A glutamate projects from a helix of the target, the NifU C-terminal domain-containing protein from Eubacteriales, and a nanobody is modelled against the surface around it. All structures here are computed, and every verdict on binding comes from calculation rather than experiment.

Target sequence: MTEELRKIEAVLDEKVRPALRAHGGEIEIDRLEDGVLYVKLLGQCAGCPSADLTNETIVEAELVKALPELVRRAAVVQTVSDELWEQAKKLLREHHL

Starting nanobody: QVQLVESGGGVVQPGRSLRLSCAASGSFDYIKSMGWYRQAPGKQRELVASIYTYSGYTNYADSVKGRFTISRDNSKNTMYLQMNSLKPEDTAVYYCYADAEVRSSPTSYTFEDYWGQGTQVTVSS

Folding the sequences together gives this model.
């Protein structure tokens, strides 16, 4: 595990995983690439686009705040179609979430 | 293409308030978040506050939490930063920022960022 990934894991453990675990969720680092942290969401709500978009937001906000030199963005690795993902974004925007 | 125009900066005494506005024009379909960054002379640009399109989540730098409030008027494509209890250390150029994210494949994304020209905030007695 690289030093960079170790720092990211520490922030995830402190700032992200407690809330995820309270709802039966987990998070795994996929990769760090050009300042983008790609993550997989696992557990009860994994693969639900609205939950995944919300959790992506929290991961990004916490990592950019804690480790701005390492992480500029976060993105959830998805197996759902681009159409479904974009539709979920549209619905969430319209419902003011 | 998104264009961002800031307003509301100025010179104020410590303890006073300012409200910054960021008017946005263009396509917003892919905007993931908007926010404010600031840069003081000789310092790196730092995040002040952000607000996320899909969740409504807001994030603040520790140094401004409790004093600054970010908000968004979705009907007018305008974002605001209410800055209360201003301190000399808040002196900086403040930049409006928007981040766009488009998924290019199941495992990859294309990103684009947009920046305003900046507005000066000076807090001095």
């Amino acid at each position: 595990m690289t030093e960079e990934l170790r720092k990211i894991e520490a922030v995830l453990d402190e700032k992200v995983r407690p809330a995820l675990r309270a709802h039966g969720g987990e998070i795994e680092i996929d990769r760090l690439e050009d300042g983008v942290l790609y993550v997989k969401l696992l557990g009860q709500c994994a693969g639900c686009p609205s939950a995944d978009l919300t959790n992506e937001t929290i991961v990004e906000a916490e990592l950019v705040k804690a480790l701005p030199e390492l992480v500029r963005r976060a993105a959830v690795v998805q197996t759902v179609s681009d159409e479904l993902w974009e539709q979920a974004k549209k619905l969430l925007r319209e419902h003011h979430l | 293409q998104v264009q961002l125009v800031e307003s509301g900066g100025g010179v104020v005494q410590p303890g006073r308030s300012l409200r910054l506005s960021c008017a946005a024009s263009g396509s917003f379909d892919y905007i993931k978040s908007m926010g404010w960054y600031r840069q003081a002379p000789g310092k790196q640009r730092e995040l002040v506050a952000s607000i996320y399109t899909y969740s409504g989540y807001t994030n603040y730098a520790d140094s401004v939490k409790g004093r600054f409030t970010i908000s968004r008027d979705n009907s007018k494509n305008t974002m605001y930063l209410q800055m209360n209890s201003l301190k000399p250390e808040d002196t900086a150029v403040y930049y409006c920022y928007a981040d766009a994210e488009v998924r290019s494949s199941p495992t990859s994304y294309t990103f684009e960022d947009y920046w305003g020209q900046g507005t000066q905030v000076t807090v001095s007695s």

That glutamate is the target's Glu60. Numbering runs sequentially along each chain, without an antibody numbering scheme. Each step mutates the template, meaning the best nanobody so far, and is compared with it.

Problem 1. What happens when CDR2 serine 55 goes to methionine?

Solution. Predicted affinity is far lower, and the template stays. Ser55 only grazes the target's Thr54 and Thr57, and the mutant has no reliable placement. The longer side chain may lack room in this setting.

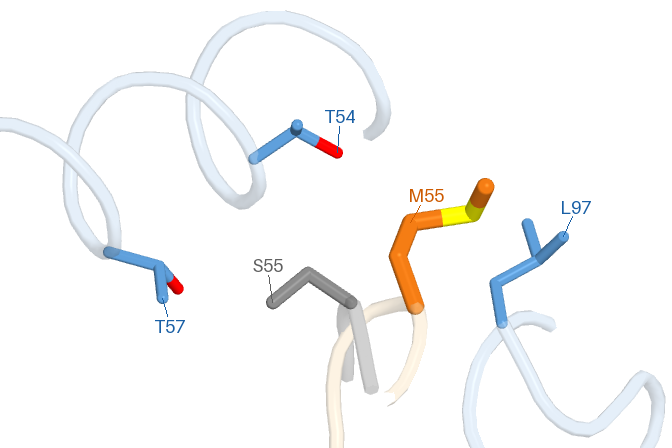
Serine 55 to methionine, overlaid on the template's pose near target Thr54, Thr57 and Leu97, with the old side chain gray, the new one orange and target residues blue. Only one of the repeated predictions is pictured each time, with dashes for its possible hydrogen bonds; the text follows the consensus of the predictions, so the two can differ.

Problem 2. What does tyrosine 57 to glutamine do in CDR2?

Solution. It lowers predicted affinity and is dropped. Tyr57 rests against target Thr57, Ile58 and Ala61 and hydrogen-bonds to Glu62. The mutant cannot be placed with confidence. Glutamine can also donate a hydrogen bond, but probably cannot replace the ring's broad packing surface.

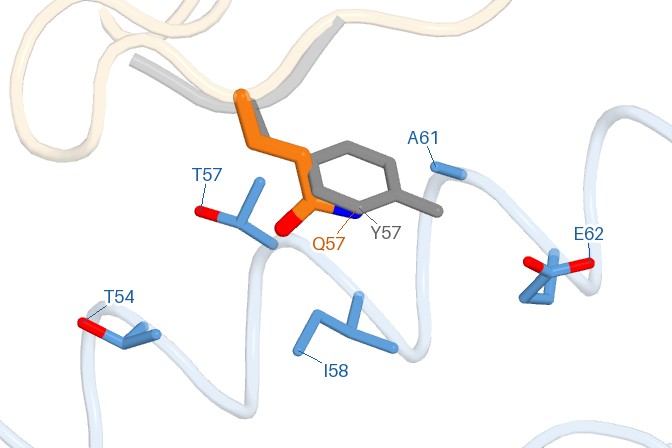
Tyrosine 57 to glutamine, overlaid on the template's pose near target Thr57, Ile58, Ala61 and Glu62.

Problem 3. In CDR3, how does arginine 103 to tyrosine fare?

Solution. The template is kept, as predicted affinity falls sharply. Arg103 lies against target Gln78 and Asp82, forming a salt bridge with Asp82 and a hydrogen bond to the Val80 backbone. Neutral tyrosine cannot pair charges, which may be why no dependable pose emerges.

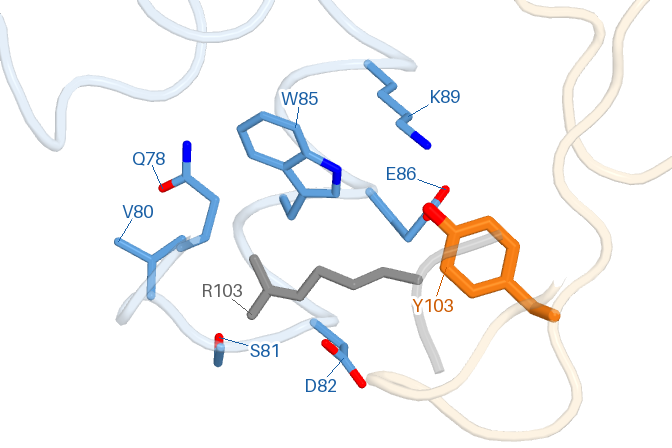
Arginine 103 to tyrosine, overlaid on the template's pose near target Gln78, Val80 and Asp82.

Problem 4. What follows from CDR1 aspartate 29 to glutamate, with CDR3 arginine 103 to lysine, phenylalanine 111 to glycine and glutamate 112 to glycine?

Solution. Predicted affinity is much lower, so none is retained. In the template, Asp29 brushes target Arg93, Glu112 brushes Arg73, and Phe111 covers Val36 and Arg73. Lysine preserves the charge at 103, but adjacent glycines may loosen the loop. The pose is uncertain and no single cause is isolated.

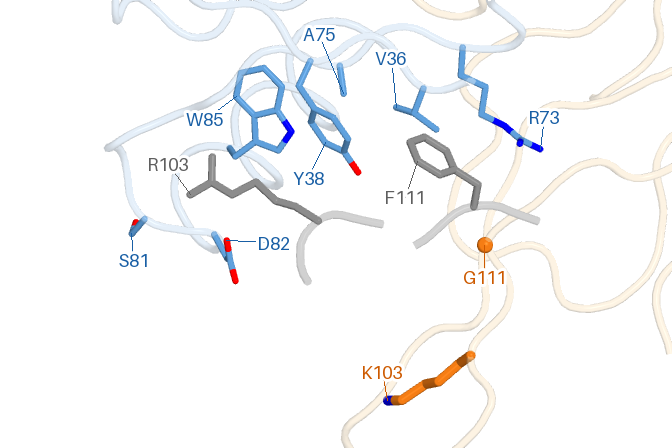
Arginine 103 to lysine and phenylalanine 111 to glycine, overlaid on the template's pose near target Val36, Arg73 and Asp82.

Problem 5. What is the effect of serine 33 to tyrosine in CDR1?

Solution. A large drop in predicted affinity rules it out. Ser33 sits just within reach of target Glu60, and the mutant finds no convincing pose. A bulky ring could crowd the neighbouring Lys32 and Tyr52, which both engage that glutamate.

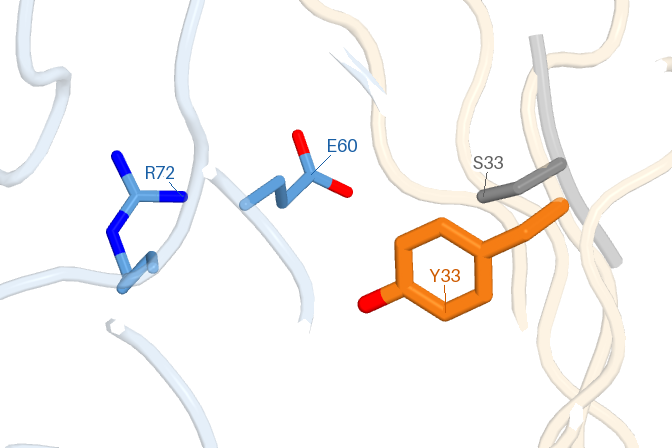
Serine 33 to tyrosine, with target Glu60 and Arg72.

Problem 6. What comes of tyrosine 54 to histidine, serine 55 to methionine and asparagine 59 to valine in CDR2, plus aspartate 99 to glutamine in CDR3?

Solution. Predicted affinity is higher, and this becomes the template. The nanobody shifts on the target. Tyr54 lay against target Lys89 and Leu92 and hydrogen-bonded to Arg93; His54 instead meets Leu53 and Thr54, hydrogen-bonding to the latter. Met55 also leans on target Thr54. Val59 gives up asparagine's hydrogen bond to the target's Ala61 backbone and packs against Ala61 and Lys65. Gln99 loses aspartate's salt bridge with target Arg73 but removes a negative charge near Glu60.

Elsewhere, the nanobody's Glu101 and Asp113 gain salt bridges to target Arg73, while Arg103 loses its Val80 hydrogen bond and Asp82 packing. Credit belongs to the set. Methionine 55 fared poorly alone, so its effect evidently depends on its surroundings.

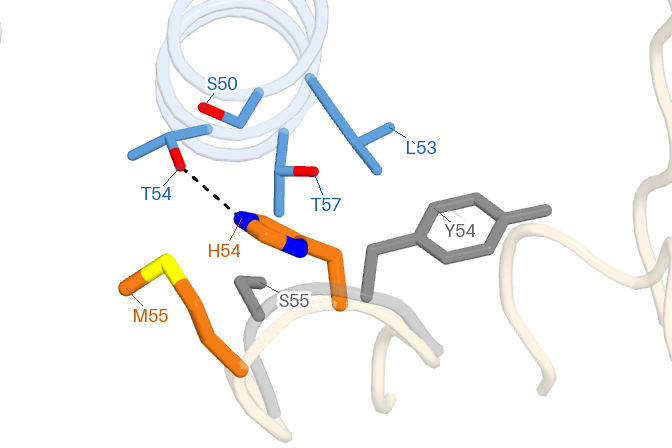
Tyrosine 54 to histidine and serine 55 to methionine near target Leu53, Thr54 and Thr57, with the earlier binder laid onto the variant's pose.

Problem 7. How does CDR3 respond to tyrosine 109 to phenylalanine?

Solution. The mutation raises predicted affinity and is carried forward. Tyr109 lay along target Ala75, Val76 and Val77, hydrogen-bonding to the Val76 backbone. Without the hydroxyl, the ring settles against Tyr38 and Ala75. The nanobody's Gln99 gains a hydrogen bond to target Glu60, Tyr30 reaches Arg93, and Leu47 reaches Lys65. These gains may outweigh the losses, which include Glu101's salt bridge to target Arg73.

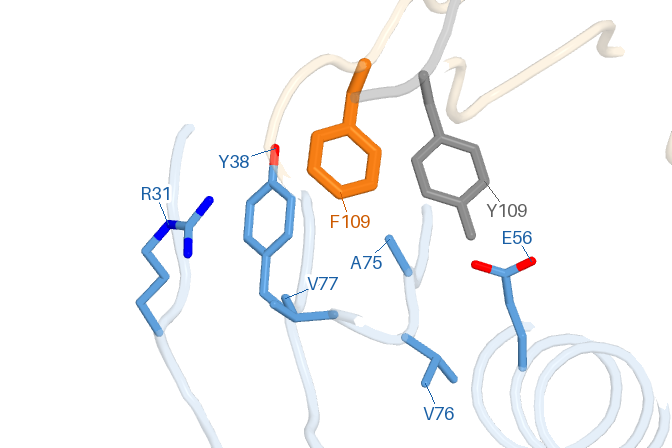
Tyrosine 109 to phenylalanine, with target Tyr38, Ala75, Val76 and Val77.

Problem 8. What results from tyrosine 30 to leucine, tyrosine 52 to lysine, histidine 54 to serine and phenylalanine 111 to histidine, spread over all three CDRs?

Solution. Predicted affinity is far lower, leaving the template unchanged. The original rings all touch the target: Tyr30 at Arg93, Tyr52 at Thr57, Glu60 and Ala61, His54 at Leu53 and Thr54, and Phe111 at Val36 and Arg73. Lysine could in principle pair with Glu60, but altering so much packing together may explain the unresolved pose.

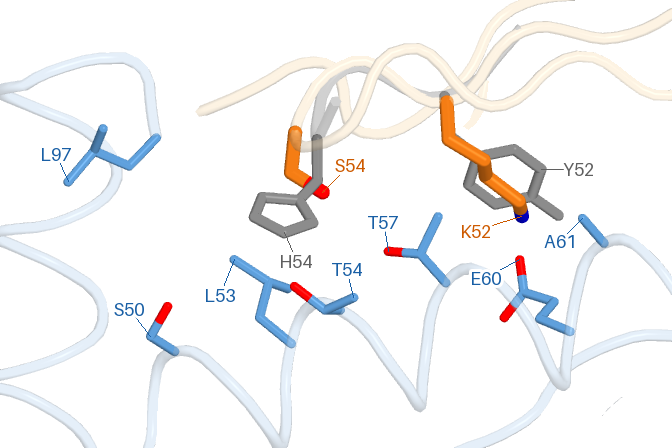
Histidine 54 to serine and tyrosine 52 to lysine, overlaid on the template's pose near target Thr54, Thr57 and Glu60.

Problem 9. What does alanine 100 to tyrosine do in CDR3?

Solution. Predicted affinity is about the same, and alanine stays. Either residue hydrogen-bonds to target Arg73 through its own backbone, and the ring adds no contact. Gains and losses elsewhere seem to cancel.

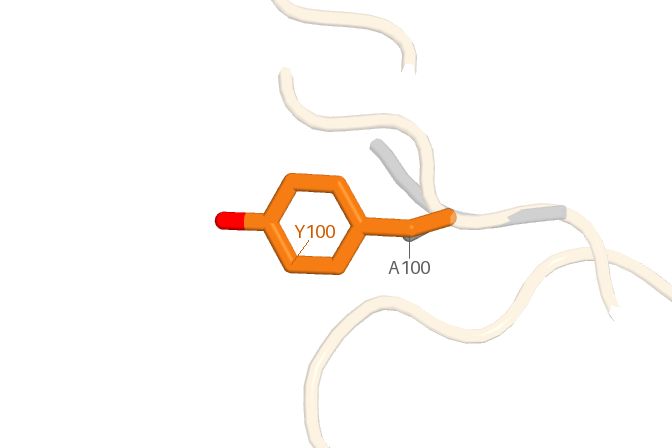
Alanine 100 to tyrosine, with no target residue close enough to be drawn.

Problem 10. How does histidine 54 to methionine compare with the template?

Solution. It is much lower in predicted affinity and is set aside. Methionine keeps the packing with target Leu53 and Thr54 and extends it to Thr57 and Leu92. However, histidine's hydrogen bonds to Thr54 and the Leu97 backbone disappear, suggesting that extra nonpolar contact does not repay them.

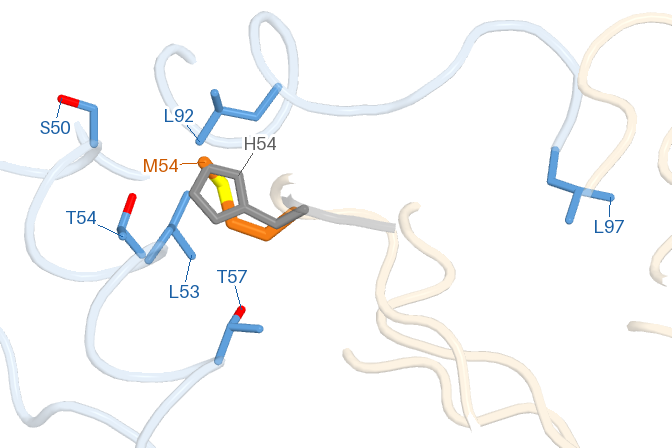
Histidine 54 to methionine, with target Leu53, Thr54, Thr57, Leu92 and Leu97.

Problem 11. Take CDR2 tyrosine 57 to phenylalanine, with CDR3 glutamate 101 to serine, phenylalanine 109 to tyrosine and phenylalanine 111 to isoleucine. What happens?

Solution. Predicted affinity drops steeply, and the template holds. The set removes the hydroxyl that bonds to target Glu62 and the charge that by now pairs with Lys89 and Arg93. It also reverses step 7 and replaces the ring over target Val36 and Arg73. Any of these could contribute to the lack of a trustworthy pose.

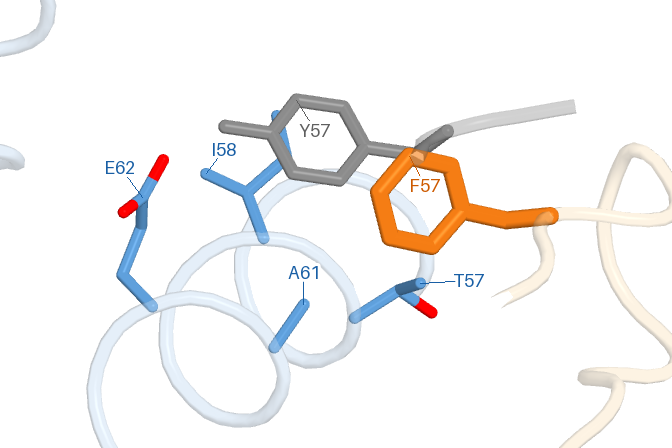
Tyrosine 57 to phenylalanine, with target Thr57, Ile58, Ala61 and Glu62.

Problem 12. What about histidine 54, glutamate 101 and phenylalanine 111 each to tyrosine, with aspartate 113 to asparagine?

Solution. With far lower predicted affinity, the set is discarded. Neutralizing Glu101 and Asp113 in CDR3 forfeits salt bridges to target Lys89, Arg93 and Arg73, a plausible cost. Larger side chains also arrive beside target Thr54 and Val36, but the placement is too doubtful to separate these effects.

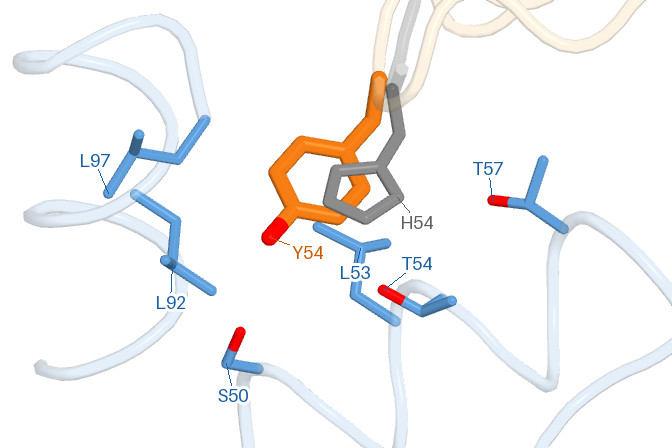
Histidine 54 to tyrosine, overlaid on the template's pose near target Leu53, Thr54 and Leu97.

Problem 13. Where does histidine 54 to leucine lead?

Solution. Histidine remains, because leucine gives much lower predicted affinity. Leucine nestles among target Leu53, Thr54, Leu92 and Leu97, but its side chain cannot hydrogen-bond. Gln99 also trades its bond to target Glu60 for one to the Arg72 backbone. As with methionine, the result suggests that this leucine-rich spot needs a polar partner for Thr54.

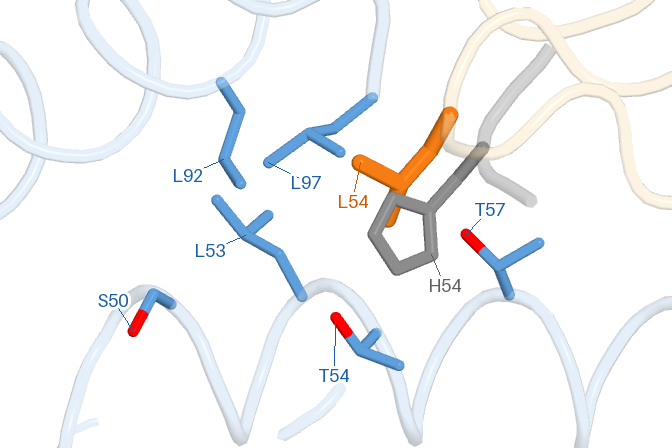
Histidine 54 to leucine, with target Leu53, Thr54, Leu92 and Leu97.

Problem 14. What is the result of CDR2 tyrosine 57 to phenylalanine, with CDR3 arginine 103 to glutamine, phenylalanine 111 to tyrosine and glutamate 112 to proline?

Solution. Predicted affinity is again far lower, and nothing is adopted. The hydroxyl facing target Glu62 goes, as does the arginine that now bonds to the Val76 backbone and lies against Gln78 and Trp85. A hydroxyl is added near target Val36, and proline may disturb residue 112's backbone bond to Arg73. No firm pose shows which matters most.

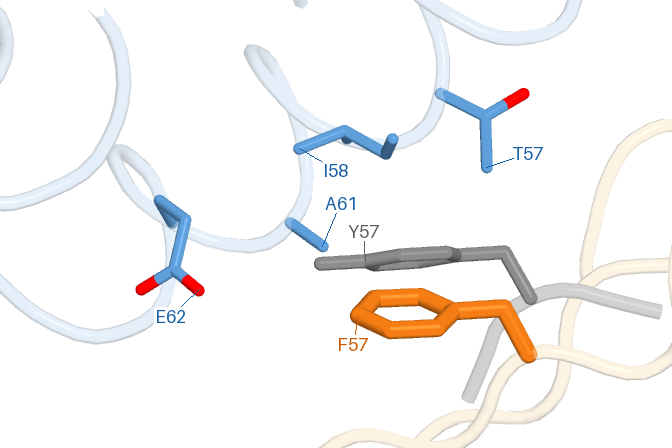
Tyrosine 57 to phenylalanine, shown beside target Thr57, Ile58, Ala61 and Glu62.

Problem 15. What does tyrosine 52 to phenylalanine change in CDR2?

Solution. Predicted affinity is lower, so tyrosine is kept. Both rings pack against target Thr57, Glu60 and Ala61, but only tyrosine hydrogen-bonds to Glu60. This clean comparison points to the hydroxyl, a good donor for a carboxylate.

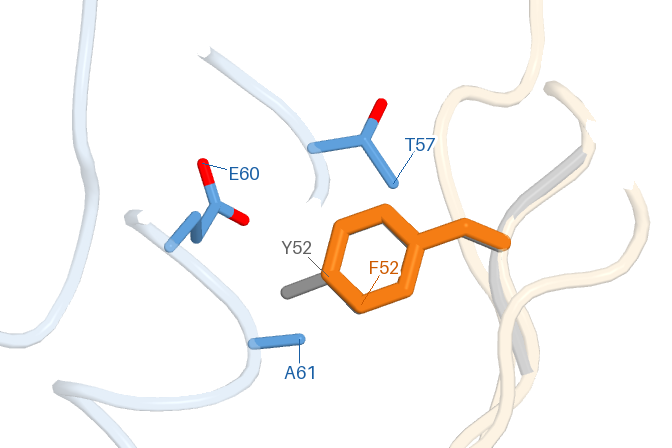
Tyrosine 52 to phenylalanine, with target Thr57, Glu60 and Ala61.

Problem 16. How does phenylalanine 111 to threonine fare in CDR3?

Solution. Higher predicted affinity makes this the new template. Threonine keeps the contact with target Arg73, gives up Val36, and the pose shifts. The contacts do not explain the gain, though a smaller side chain may let the nanobody seat differently.

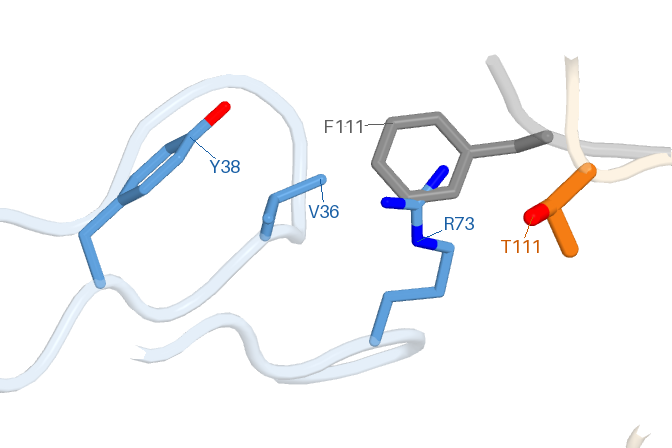
Phenylalanine 111 to threonine, with target Val36, Tyr38 and Arg73.

Problem 17. What follows from CDR1 lysine 32 to arginine, with CDR2 tyrosine 52 to threonine, threonine 53 to valine and tyrosine 57 to asparagine?

Solution. The set is rejected, its predicted affinity much lower. Arginine keeps the charge that pairs with target Glu60, and Thr53 only skims Leu97. Losing the tyrosines that cover the helix and bond to target Glu60 and Glu62 is a likelier reason that no credible pose appears, though it is not isolated here.

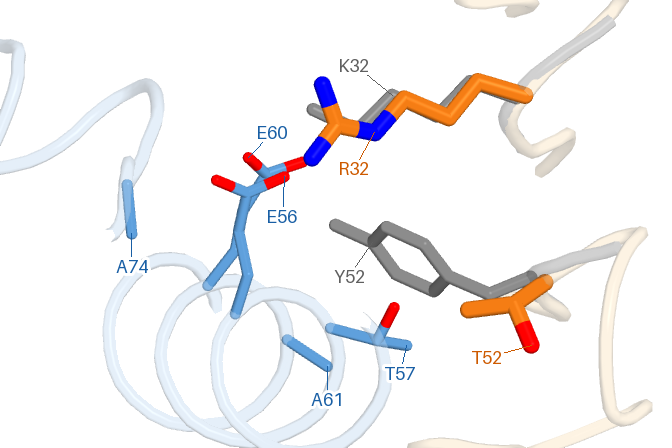
Lysine 32 to arginine and tyrosine 52 to threonine, overlaid on the template's pose near target Thr57, Glu60 and Ala61.

Problem 18. What comes of CDR2 histidine 54 to tyrosine and valine 59 to asparagine, with CDR3 glutamine 99 to lysine and threonine 111 to tyrosine?

Solution. Predicted affinity falls a long way, and the template stands. The set replaces the partners of target Thr54 (His54), Ala61 and Lys65 (Val59), and Glu60 (Gln99), and returns a ring beside Arg73. The mutant's placement is unreliable, perhaps because it undoes several earlier changes at once.

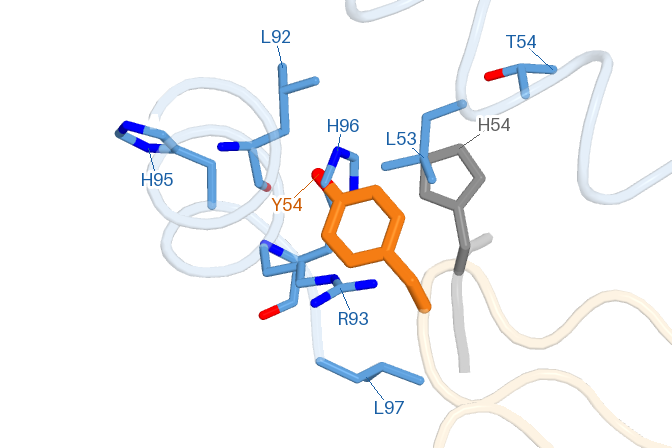
Histidine 54 to tyrosine, overlaid on the template's pose near target Leu53, Thr54 and Leu92.

The best design is the one from step 16, carrying His54, Met55, Val59, Gln99, Phe109 and Thr111. Its predicted affinity is far higher than the starting nanobody's, and its interface is modelled with confidence.

Final nanobody: QVQLVESGGGVVQPGRSLRLSCAASGSFDYIKSMGWYRQAPGKQRELVASIYTHMGYTVYADSVKGRFTISRDNSKNTMYLQMNSLKPEDTAVYYCYAQAEVRSSPTSFTTEDYWGQGTQVTVSS

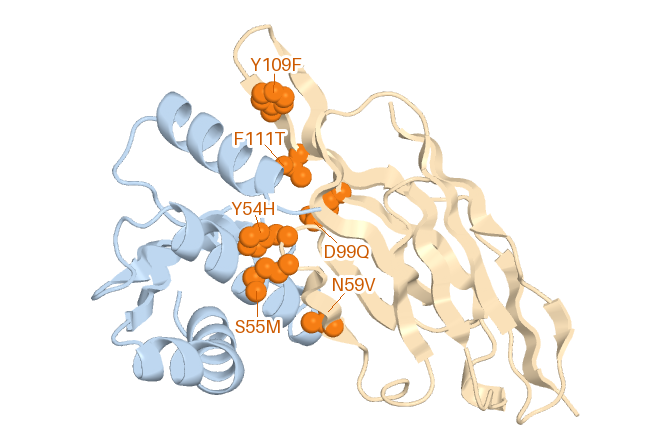
The whole final complex, with the target pale blue, the nanobody pale orange and side chains that differ from the start as orange spheres.

The predictions favor a binder that follows the target's helical face from Leu53 to Lys65. Target Glu60 is met by a positive charge and hydrogen-bond donors, from Lys32, Tyr52 and Gln99. Tyrosines at binder positions 52 and 57 suit the helix, their rings covering Thr57, Ile58 and Ala61 and their hydroxyls reaching Glu60 and Glu62. Histidine at 54 gives target Thr54 both packing and a hydrogen bond, with Met55 and Val59 adding nonpolar contact along the helix.

At the edges, the favored design sets acidic residues against basic ones: Asp62 against target Lys65, and Glu101 against Lys89 and Arg93. In CDR3, the predictions prefer phenylalanine to tyrosine at 109, although that ring is not among the final contacts, and threonine to phenylalanine at 111, beside target Arg73. They disfavor methionine or leucine at 54, losing the hydroxyl at 52, glutamine at 57, tyrosine at 33 or 103 in the starting design, and most attempts to replace several contacting residues together.